# Editing a minibinder against a TfoX N-terminal domain protein

The target is a TfoX N-terminal domain-containing protein from Hyphomicrobiales.

Target sequence: MDAEGIRELFADILPVRVRRLFGGLGVYDGEMIFALVFKGDIYLKTSPATLEHFVAAGCRPFTYEARSRERALGYWSLPDAALDDTDTLRIWTNLAREAARQKASRLKPRGSRLRPPLP

Starting binder, our first template: MSQEEVFKVFMDTVVKVVEEEMSDEKEQSQAYDFFFDFFGAANHKHGGDLKLSQLTEEAFLEFYEAKKDDYSPKMQELLEKAGKRITASLQ

Predicted complex (target, then binder):
């Protein structure tokens, strides 16, 4: 999927910015990266607070090779169901945007809301 | 050098320094995510055409100062030390 296709996919949720990034695309909410597109797959930024949702949905982490080992990054695949349903896509997108804002060194509950807010 | 090669050289260096400076797996994982996000921000600043020579200590410190309050004091120290070493190694 090219940059225009990505902007159209997210159009009903937020106006994303798209940049070329190491052979794929980086997807930004303002200045904050929240997703990757690599080899046709979309990967969403995760945090310790959101990761179990991706694991439960059977998602897989983005991987890269460093020092002769395959290593996982804190970006996990978008569930296929989200590509066919705007409401589902919105929920997963908001998880990624919240992860992009959350402190990586802390596993903190969010106030009285433990789920991502609806847009 | 292709962007894929720039990314590989950068992340190889990150992993090397992080493994040498940090023994805790949670600290290492936070560092990998942090330095990936630094790469992403630098790439965005350079219009998607980031060169290895642009991953400087000055660029790192600008990103680190904007983000450091998101981390514990210990992790701040680890990230600052690692980032200075990583960027020095790329020069």
């Amino acid at each position: 999927m090219d940059a225009e296709g990505i902007r159209e996919l997210f159009a009903d949720i937020l106006p994303v910015r798209v940049r070329r990034l190491f052979g794929g695309l980086g997807v930004y909410d303002g200045e904050m990266i929240f997703a990757l597109v690599f080899k046709g797959d979309i990967y969403l930024k995760t945090s310790p607070a959101t990761l179990e949702h991706f694991v439960a949905a059977g998602c897989r982490p983005f991987t890269y090779e460093a020092r002769s080992r395959e290593r996982a990054l804190g970006y996990w695949s978008l569930p296929d169901a989200a590509l066919d349903d705007t409401d589902t896509l919105r929920i997963w997108t908001n998880l990624a945007r919240e992860a992009a804002r959350q402190k990586a060194s802390r596993l903190k509950p969010r106030g009285s809301r433990l789920r991502p807010p609806l847009p | 050098m292709s962007q894929e090669e720039v990314f590989k050289v950068f992340m190889d260096t990150v992993v090397k320094v992080v493994e040498e400076e940090m023994s805790d797996e949670k600290e290492q994982s936070q560092a990998y995510d942090f330095f990936f996000d630094f790469f992403g921000a630098a790439n965005h600043k350079h219009g998607g055409d980031l060169k290895l020579s642009q991953l400087t200590e000055e660029a790192f410190l600008e990103f680190y100062e904007a983000k450091k309050d998101d981390y514990s004091p210990k992790m701040q120290e680890l990230l600052e030390k690692a980032g200075k070493r990583i960027t020095a190694s790329l020069q």

Every structure and binding outcome here comes from computational prediction, not measurement.

## 1. Gln30Trp

What does Gln30Trp, in the binder's second helix, do to the strength of the complex?

Result: Nothing notable is predicted. Glutamine hydrogen-bonds to the backbone of target Ser105, whereas tryptophan rests against target Ala104 and Ser105. Exchanging a polar bond for surface contact seems an even trade here, and the template keeps Gln30.

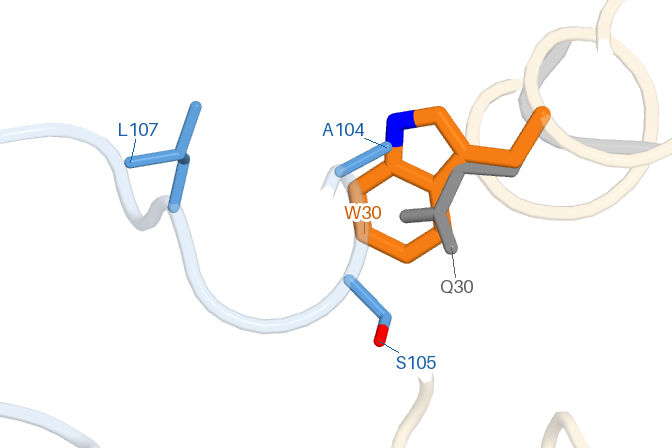
Gln30Trp beside target Ala104 and Ser105, with the old side chain gray, the new one orange and target residues blue. Each close-up shows one of several predicted models, with close polar atoms joined by dashes; only those that persist from model to model count as bonds in the text.

## 2. His44Val

Is His44Val, farther along helix 2, worth synthesizing if we want tighter binding?

Result: No, it is predicted to bind worse. Histidine hydrogen-bonds to target Arg19 and Glu31 and lies against target Arg19 and Tyr28. Valine retains only the Tyr28 contact. Its short hydrocarbon side chain cannot form hydrogen bonds, which probably explains the loss.

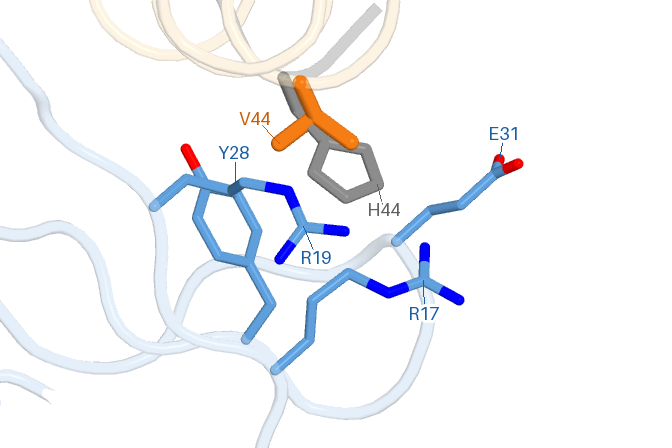
His44Val with target Arg19, Tyr28 and Glu31.

## 3. Phe7Tyr

What is Phe7Tyr, in helix 1, likely to do to binding?

Result: Diminish it, according to the prediction. Phenylalanine touches the rings of target Phe22 and Tyr64, but tyrosine keeps only Phe22. The added hydroxyl may prevent the ring from settling against both, and a new salt bridge from binder Glu19 to target Arg67 does not compensate.

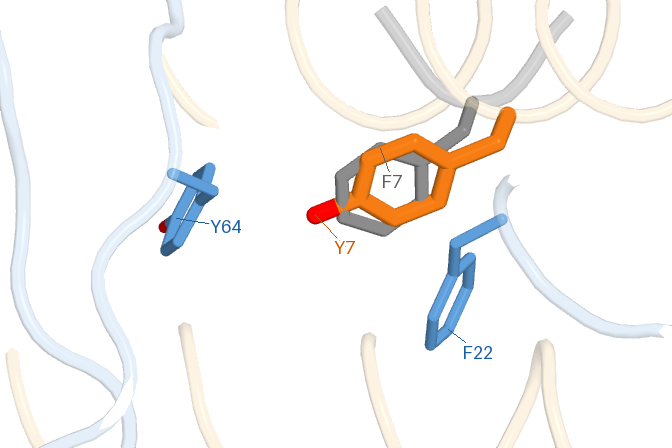
Phe7Tyr with target Phe22 and Tyr64.

## 4. Asn43Tyr

Does Asn43Tyr, in helix 2, weaken or strengthen binding?

Result: It weakens predicted binding. Asparagine hydrogen-bonds to the backbone of target Arg20 and touches target Leu21. Tyrosine spreads across target Arg20, Leu21 and Phe22, bonding to the Phe22 backbone. Meanwhile, binder Phe39 shifts from target Leu21 to Phe22, and binder Gly40 and His44 lose target Tyr28. The large ring seems to make its contacts at its neighbours' expense.

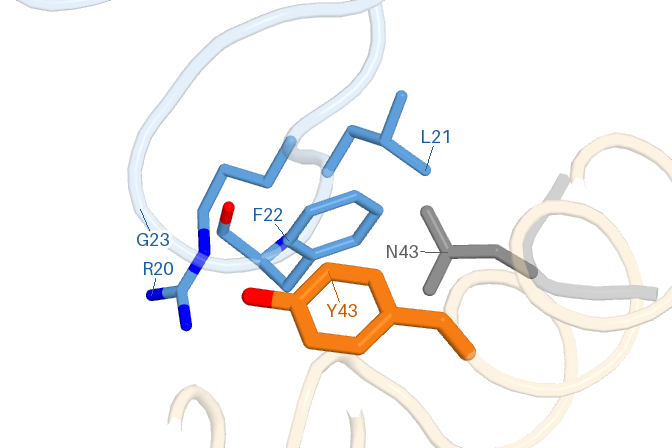
Asn43Tyr with target Arg20, Leu21 and Phe22.

## 5. Asn43Glu

Is binding worse or better with Asn43Glu at the same site?

Result: Neither; predicted binding is about the same. Glutamate stays against target Leu21, and its hydrogen bond goes to the backbone of target Phe22 instead of Arg20. A slim polar side chain apparently serves about as well as asparagine, which remains in the template.

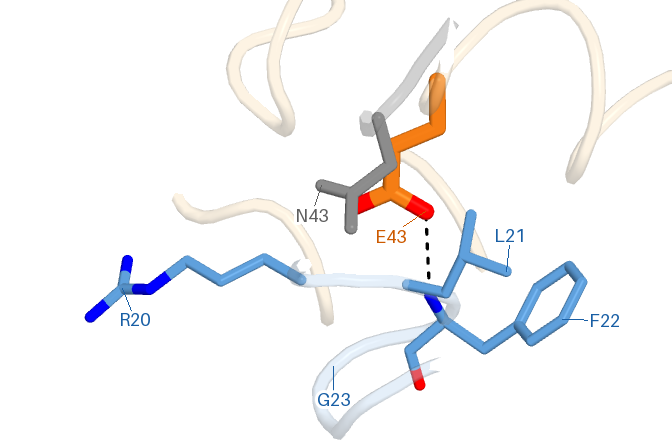
Asn43Glu beside target Arg20, Leu21 and Phe22.

## 6. Phe36Arg

What does Phe36Arg, in the middle of helix 2, do to the strength of the complex?

Result: It weakens the modelled complex. Phenylalanine nestles among target Phe22, Leu36, Leu73 and Tyr75. The arginine variant cannot be placed reliably, so its contacts are unknown, but burying a charge in such a hydrophobic patch is usually costly.

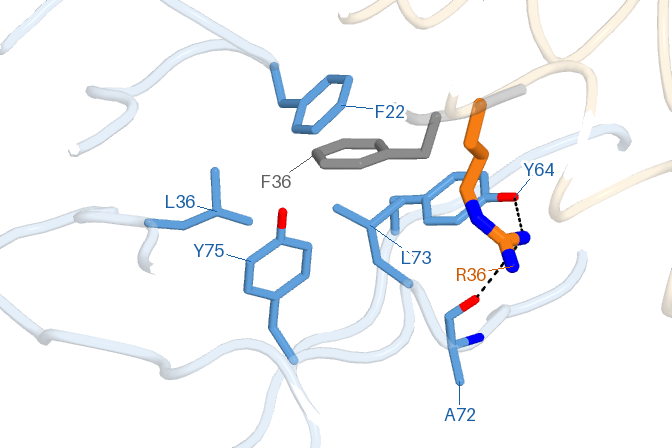
Phe36Arg with target Phe22, Leu36, Leu73 and Tyr75.

## 7. Phe36Val

Would Phe36Val be worth making for tighter binding?

Result: No, it is expected to bind worse. Valine still touches target Phe22 and Leu73 but no longer reaches target Leu36 or Tyr75. Being hydrophobic seems insufficient here: the side chain must also span the patch.

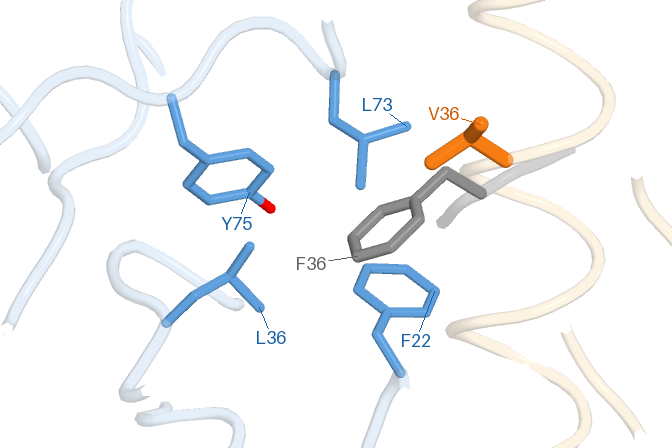
Phe36Val among target Phe22, Leu36, Leu73 and Tyr75.

## 8. Phe36Tyr

What is Phe36Tyr likely to do to binding?

Result: Diminish it greatly, in the prediction. Tyrosine adds only a hydroxyl, yet the variant has no dependable binding arrangement from which to read contacts. Plausibly, the hydrophobic patch offers that hydroxyl neither room nor a partner. Phe36 stays.

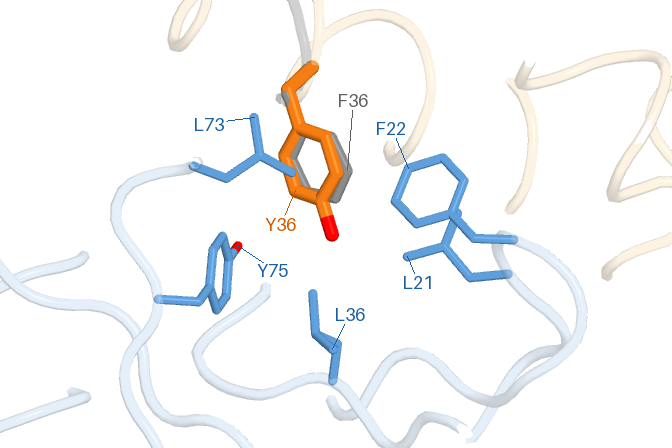
Phe36Tyr with target Leu21, Phe22, Leu36, Leu73 and Tyr75.

## 9. Asn43Phe

Does Asn43Phe, back near the end of helix 2, weaken or strengthen binding?

Result: It weakens computed binding. The ring covers target Arg20, Leu21 and Phe22 but gives up asparagine's bond to the target backbone. As with tyrosine, binder Phe39 loses target Leu21 and binder Gly40 loses its bond to target Tyr28. Both aromatic edits suggest that bulk here disturbs the surrounding fit.

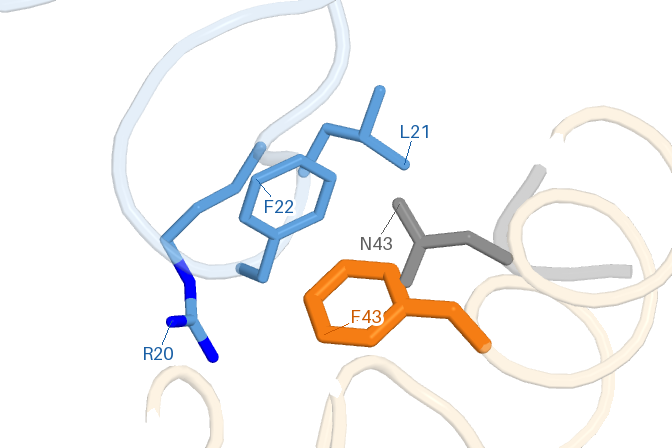
Asn43Phe with target Arg20, Leu21 and Phe22.

## 10. Phe7Gly

Is binding worse or better with Phe7Gly in helix 1?

Result: Worse, by prediction. Glycine only grazes target Phe22 and loses target Tyr64, and the binder shifts on the target. Binder Met11 picks up target Phe22 while binder Asp12 and Val15 reach target Tyr64, but these contacts apparently cannot replace the ring.

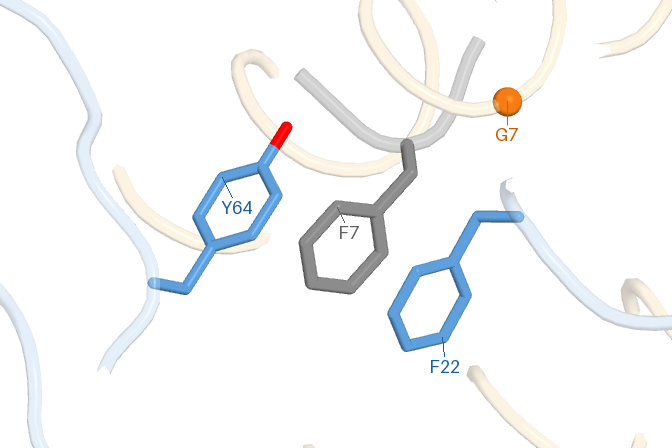
Phe7Gly beside target Phe22 and Tyr64.

## 11. Phe7Gln

What does Phe7Gln do to the strength of the complex?

Result: It is predicted to weaken it. Glutamine touches target Phe22 and adds hydrogen bonds to the target backbone at Phe22 and Gly23. Like tyrosine and glycine, however, it misses target Tyr64. That shared loss suggests Phe7 is valuable because it engages both target rings.

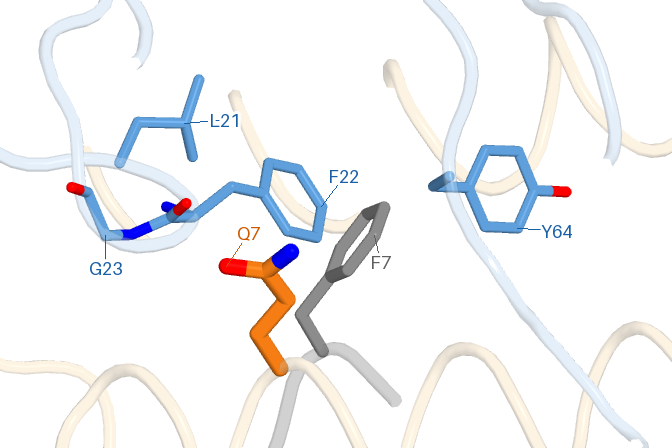
Phe7Gln with target Phe22, Gly23 and Tyr64.

## 12. Asp12Leu

Is Asp12Leu, in helix 1, worth synthesizing for tighter binding?

Result: No, its predicted binding is far worse. Aspartate lies against target Arg67 and hydrogen-bonds to its backbone. Leucine's side chain offers neither that bond nor a negative charge. This may be the cause, although the variant's placement is too uncertain to tell.

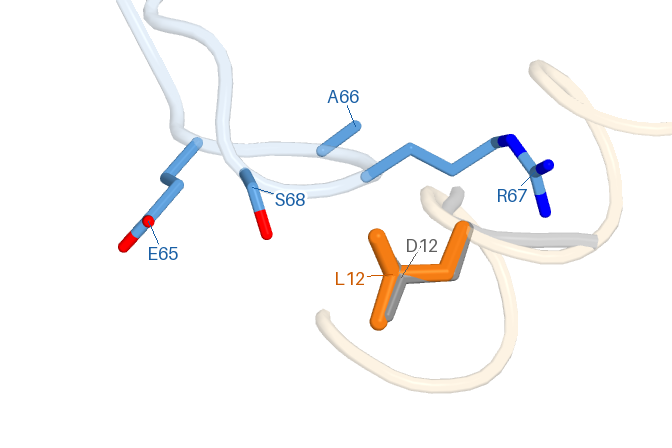
Asp12Leu laid onto the template's pose, with target Ala66, Arg67 and Ser68.

## 13. Lys67Asn

What is Lys67Asn, in the binder's third helix, likely to do to binding?

Result: Enhance it, the prediction says, and this variant becomes the template. Neither side chain touches the target consistently, so direct contacts do not explain the gain. The differences appear in helix 1. Binder Asp12 and the backbone of binder Lys8 now hydrogen-bond to target Tyr64, while target Arg67 leaves binder Asp12 and Val15 and forms a salt bridge with binder Glu19.

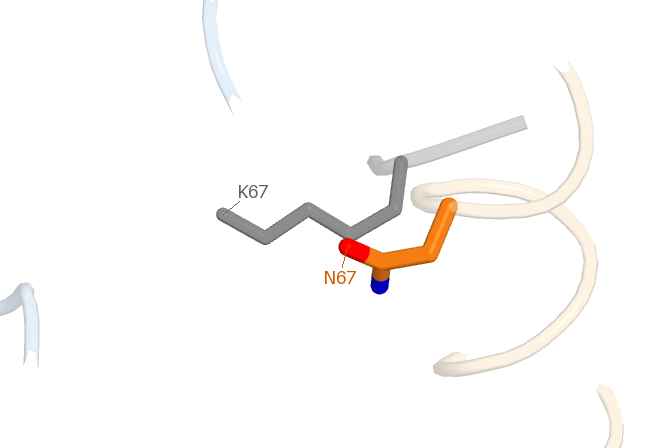
Lys67Asn, with no target residue close enough to be drawn.

## 14. Gly40Ile

Does Gly40Ile, in helix 2, weaken or strengthen binding?

Result: It strengthens predicted binding greatly. Glycine scarcely reaches target Leu21 and Tyr28, whereas isoleucine fits against target Leu21, Ile33 and Tyr75. Its branched side chain probably fills a hydrophobic hollow that glycine leaves empty. Nearby, the backbone of binder His44 gains a hydrogen bond to target Arg19. The template now carries Gly40Ile/Lys67Asn.

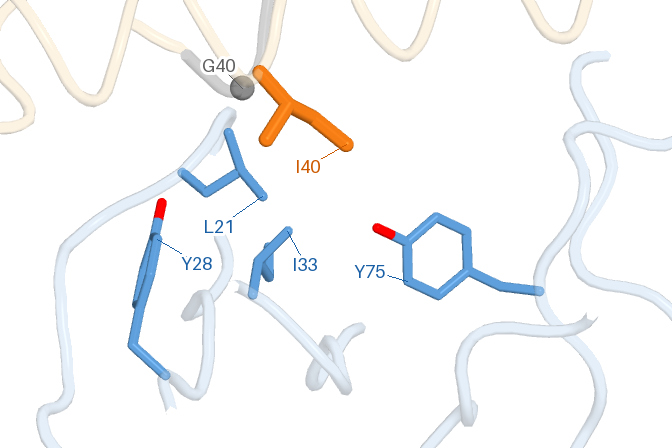
Gly40Ile with target Leu21, Tyr28, Ile33 and Tyr75.

## 15. Ile40Phe

Is binding worse or better with Ile40Phe at that same position?

Result: Far worse, as modelled. Phenylalanine keeps isoleucine's partners and adds target Phe22 and Leu36. In helix 1, however, binder Lys8 and Asp12 lose their bonds to target Tyr64, and binder Met11 loses target Leu73. The ring may overfill the hollow and alter how the binder sits. Ile40 stays.

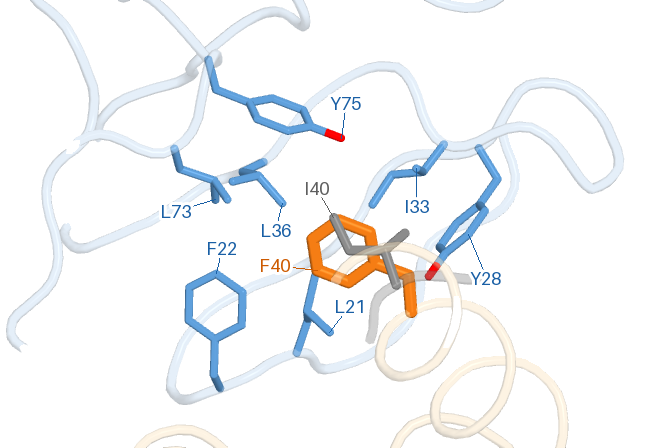
Ile40Phe with target Leu21, Phe22, Ile33, Leu36 and Tyr75.

## 16. Val15Trp

What does Val15Trp, in helix 1, do to the strength of the complex?

Result: It sharply weakens the predicted complex. Both side chains touch target Tyr64, Ala66 and Arg71, but contacts elsewhere suffer. Binder Lys16 loses target Arg67, binder Glu19 loses its salt bridge to target Arg71, and binder Asp33 loses its bond to the backbone of target Gly74. Tryptophan probably needs more room than this site allows.

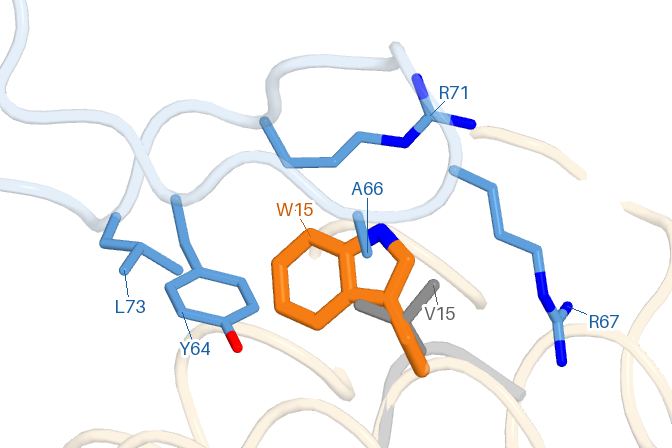
Val15Trp with target Tyr64, Ala66, Arg67 and Arg71.

## 17. Asp70Leu

Is Asp70Leu, in a binder loop, worth making if the goal is tighter binding?

Result: Probably not; computed binding looks unchanged. Aspartate forms a salt bridge with target Arg106, while leucine merely brushes target Gln102 and Arg106. That bridge seems to contribute little, as is common where water competes for charged groups. The template keeps Asp70.

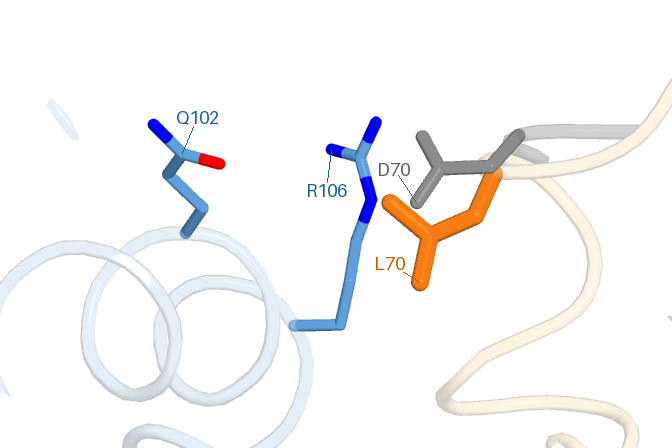
Asp70Leu with target Gln102 and Arg106.

## 18. Asp12Phe

What is Asp12Phe, in helix 1, likely to do to binding?

Result: It is predicted to diminish it greatly. In this template, aspartate hydrogen-bonds to target Tyr64. Phenylalanine leans on target Arg67 instead, and binder Glu4, Lys8 and Met11 lose target Gly23, Tyr64 and Leu73, respectively. Together with the leucine edit, this suggests that position 12 needs a small polar or acidic side chain.

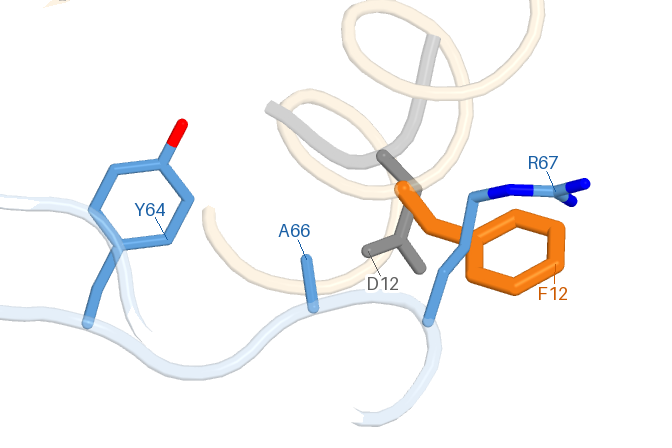
Asp12Phe with target Tyr64, Ala66 and Arg67.

## 19. Phe39Gly

Does Phe39Gly, in helix 2, weaken or strengthen binding?

Result: It strengthens predicted binding, and the edit joins the template. Phenylalanine lies against target Leu21 and Phe22. Glycine hardly meets Phe22, but binder Leu50 now settles against that ring. Removing the side chain may relieve crowding beside binder Ile40, though the contacts alone do not establish why the exchange is favorable.

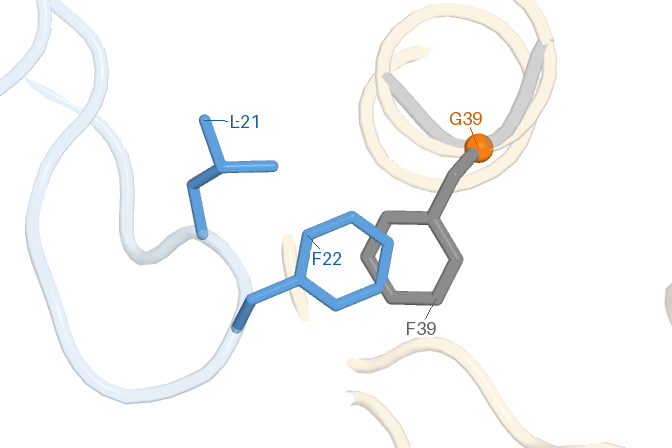
Phe39Gly with target Leu21 and Phe22.

## What does this target want from a binder?

The best design in the series carries Phe39Gly/Gly40Ile/Lys67Asn. It is predicted to bind far better than the start, and its interface is modelled with confidence.

Final sequence: MSQEEVFKVFMDTVVKVVEEEMSDEKEQSQAYDFFFDFGIAANHKHGGDLKLSQLTEEAFLEFYEANKDDYSPKMQELLEKAGKRITASLQ

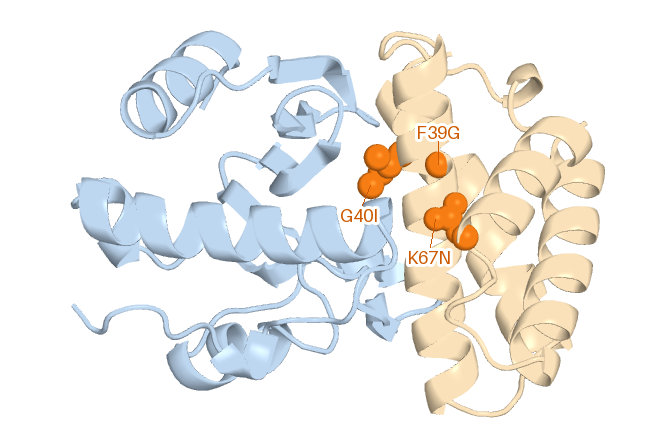
The whole final complex, with the target pale blue, the binder pale orange and Phe39Gly/Gly40Ile/Lys67Asn as orange spheres.

The predictions favor a hydrophobic core of closely fitted side chains. Binder Phe7 spans target Phe22 and Tyr64, binder Phe36 occupies the patch around target Leu36, Leu73 and Tyr75, and binder Ile40 sits against target Leu21, Ile33 and Tyr75. Positions 7 and 36 do best with a plain phenyl ring, and position 40 with a medium, branched side chain.

Around that core, they favor polar residues. Binder Asp12 bonds to target Tyr64, binder His44 to target Arg19 and Glu31, and a slim side chain at binder position 43 to the target backbone. They also prefer valine to tryptophan at binder position 15. Binder Asn67 and Gly39 appear to help indirectly, with Gly39 tested only alongside Ile40 and Asn67. Binder positions 30 and 70 are indifferent to the edit tried at each.

The predictions argue against adding a hydroxyl to binder Phe7 or Phe36, replacing those rings with small or polar side chains, making positions 12 or 44 hydrophobic, and placing large rings at 15, 40 or 43. They favor added contact when it leaves the rest of the interface well seated.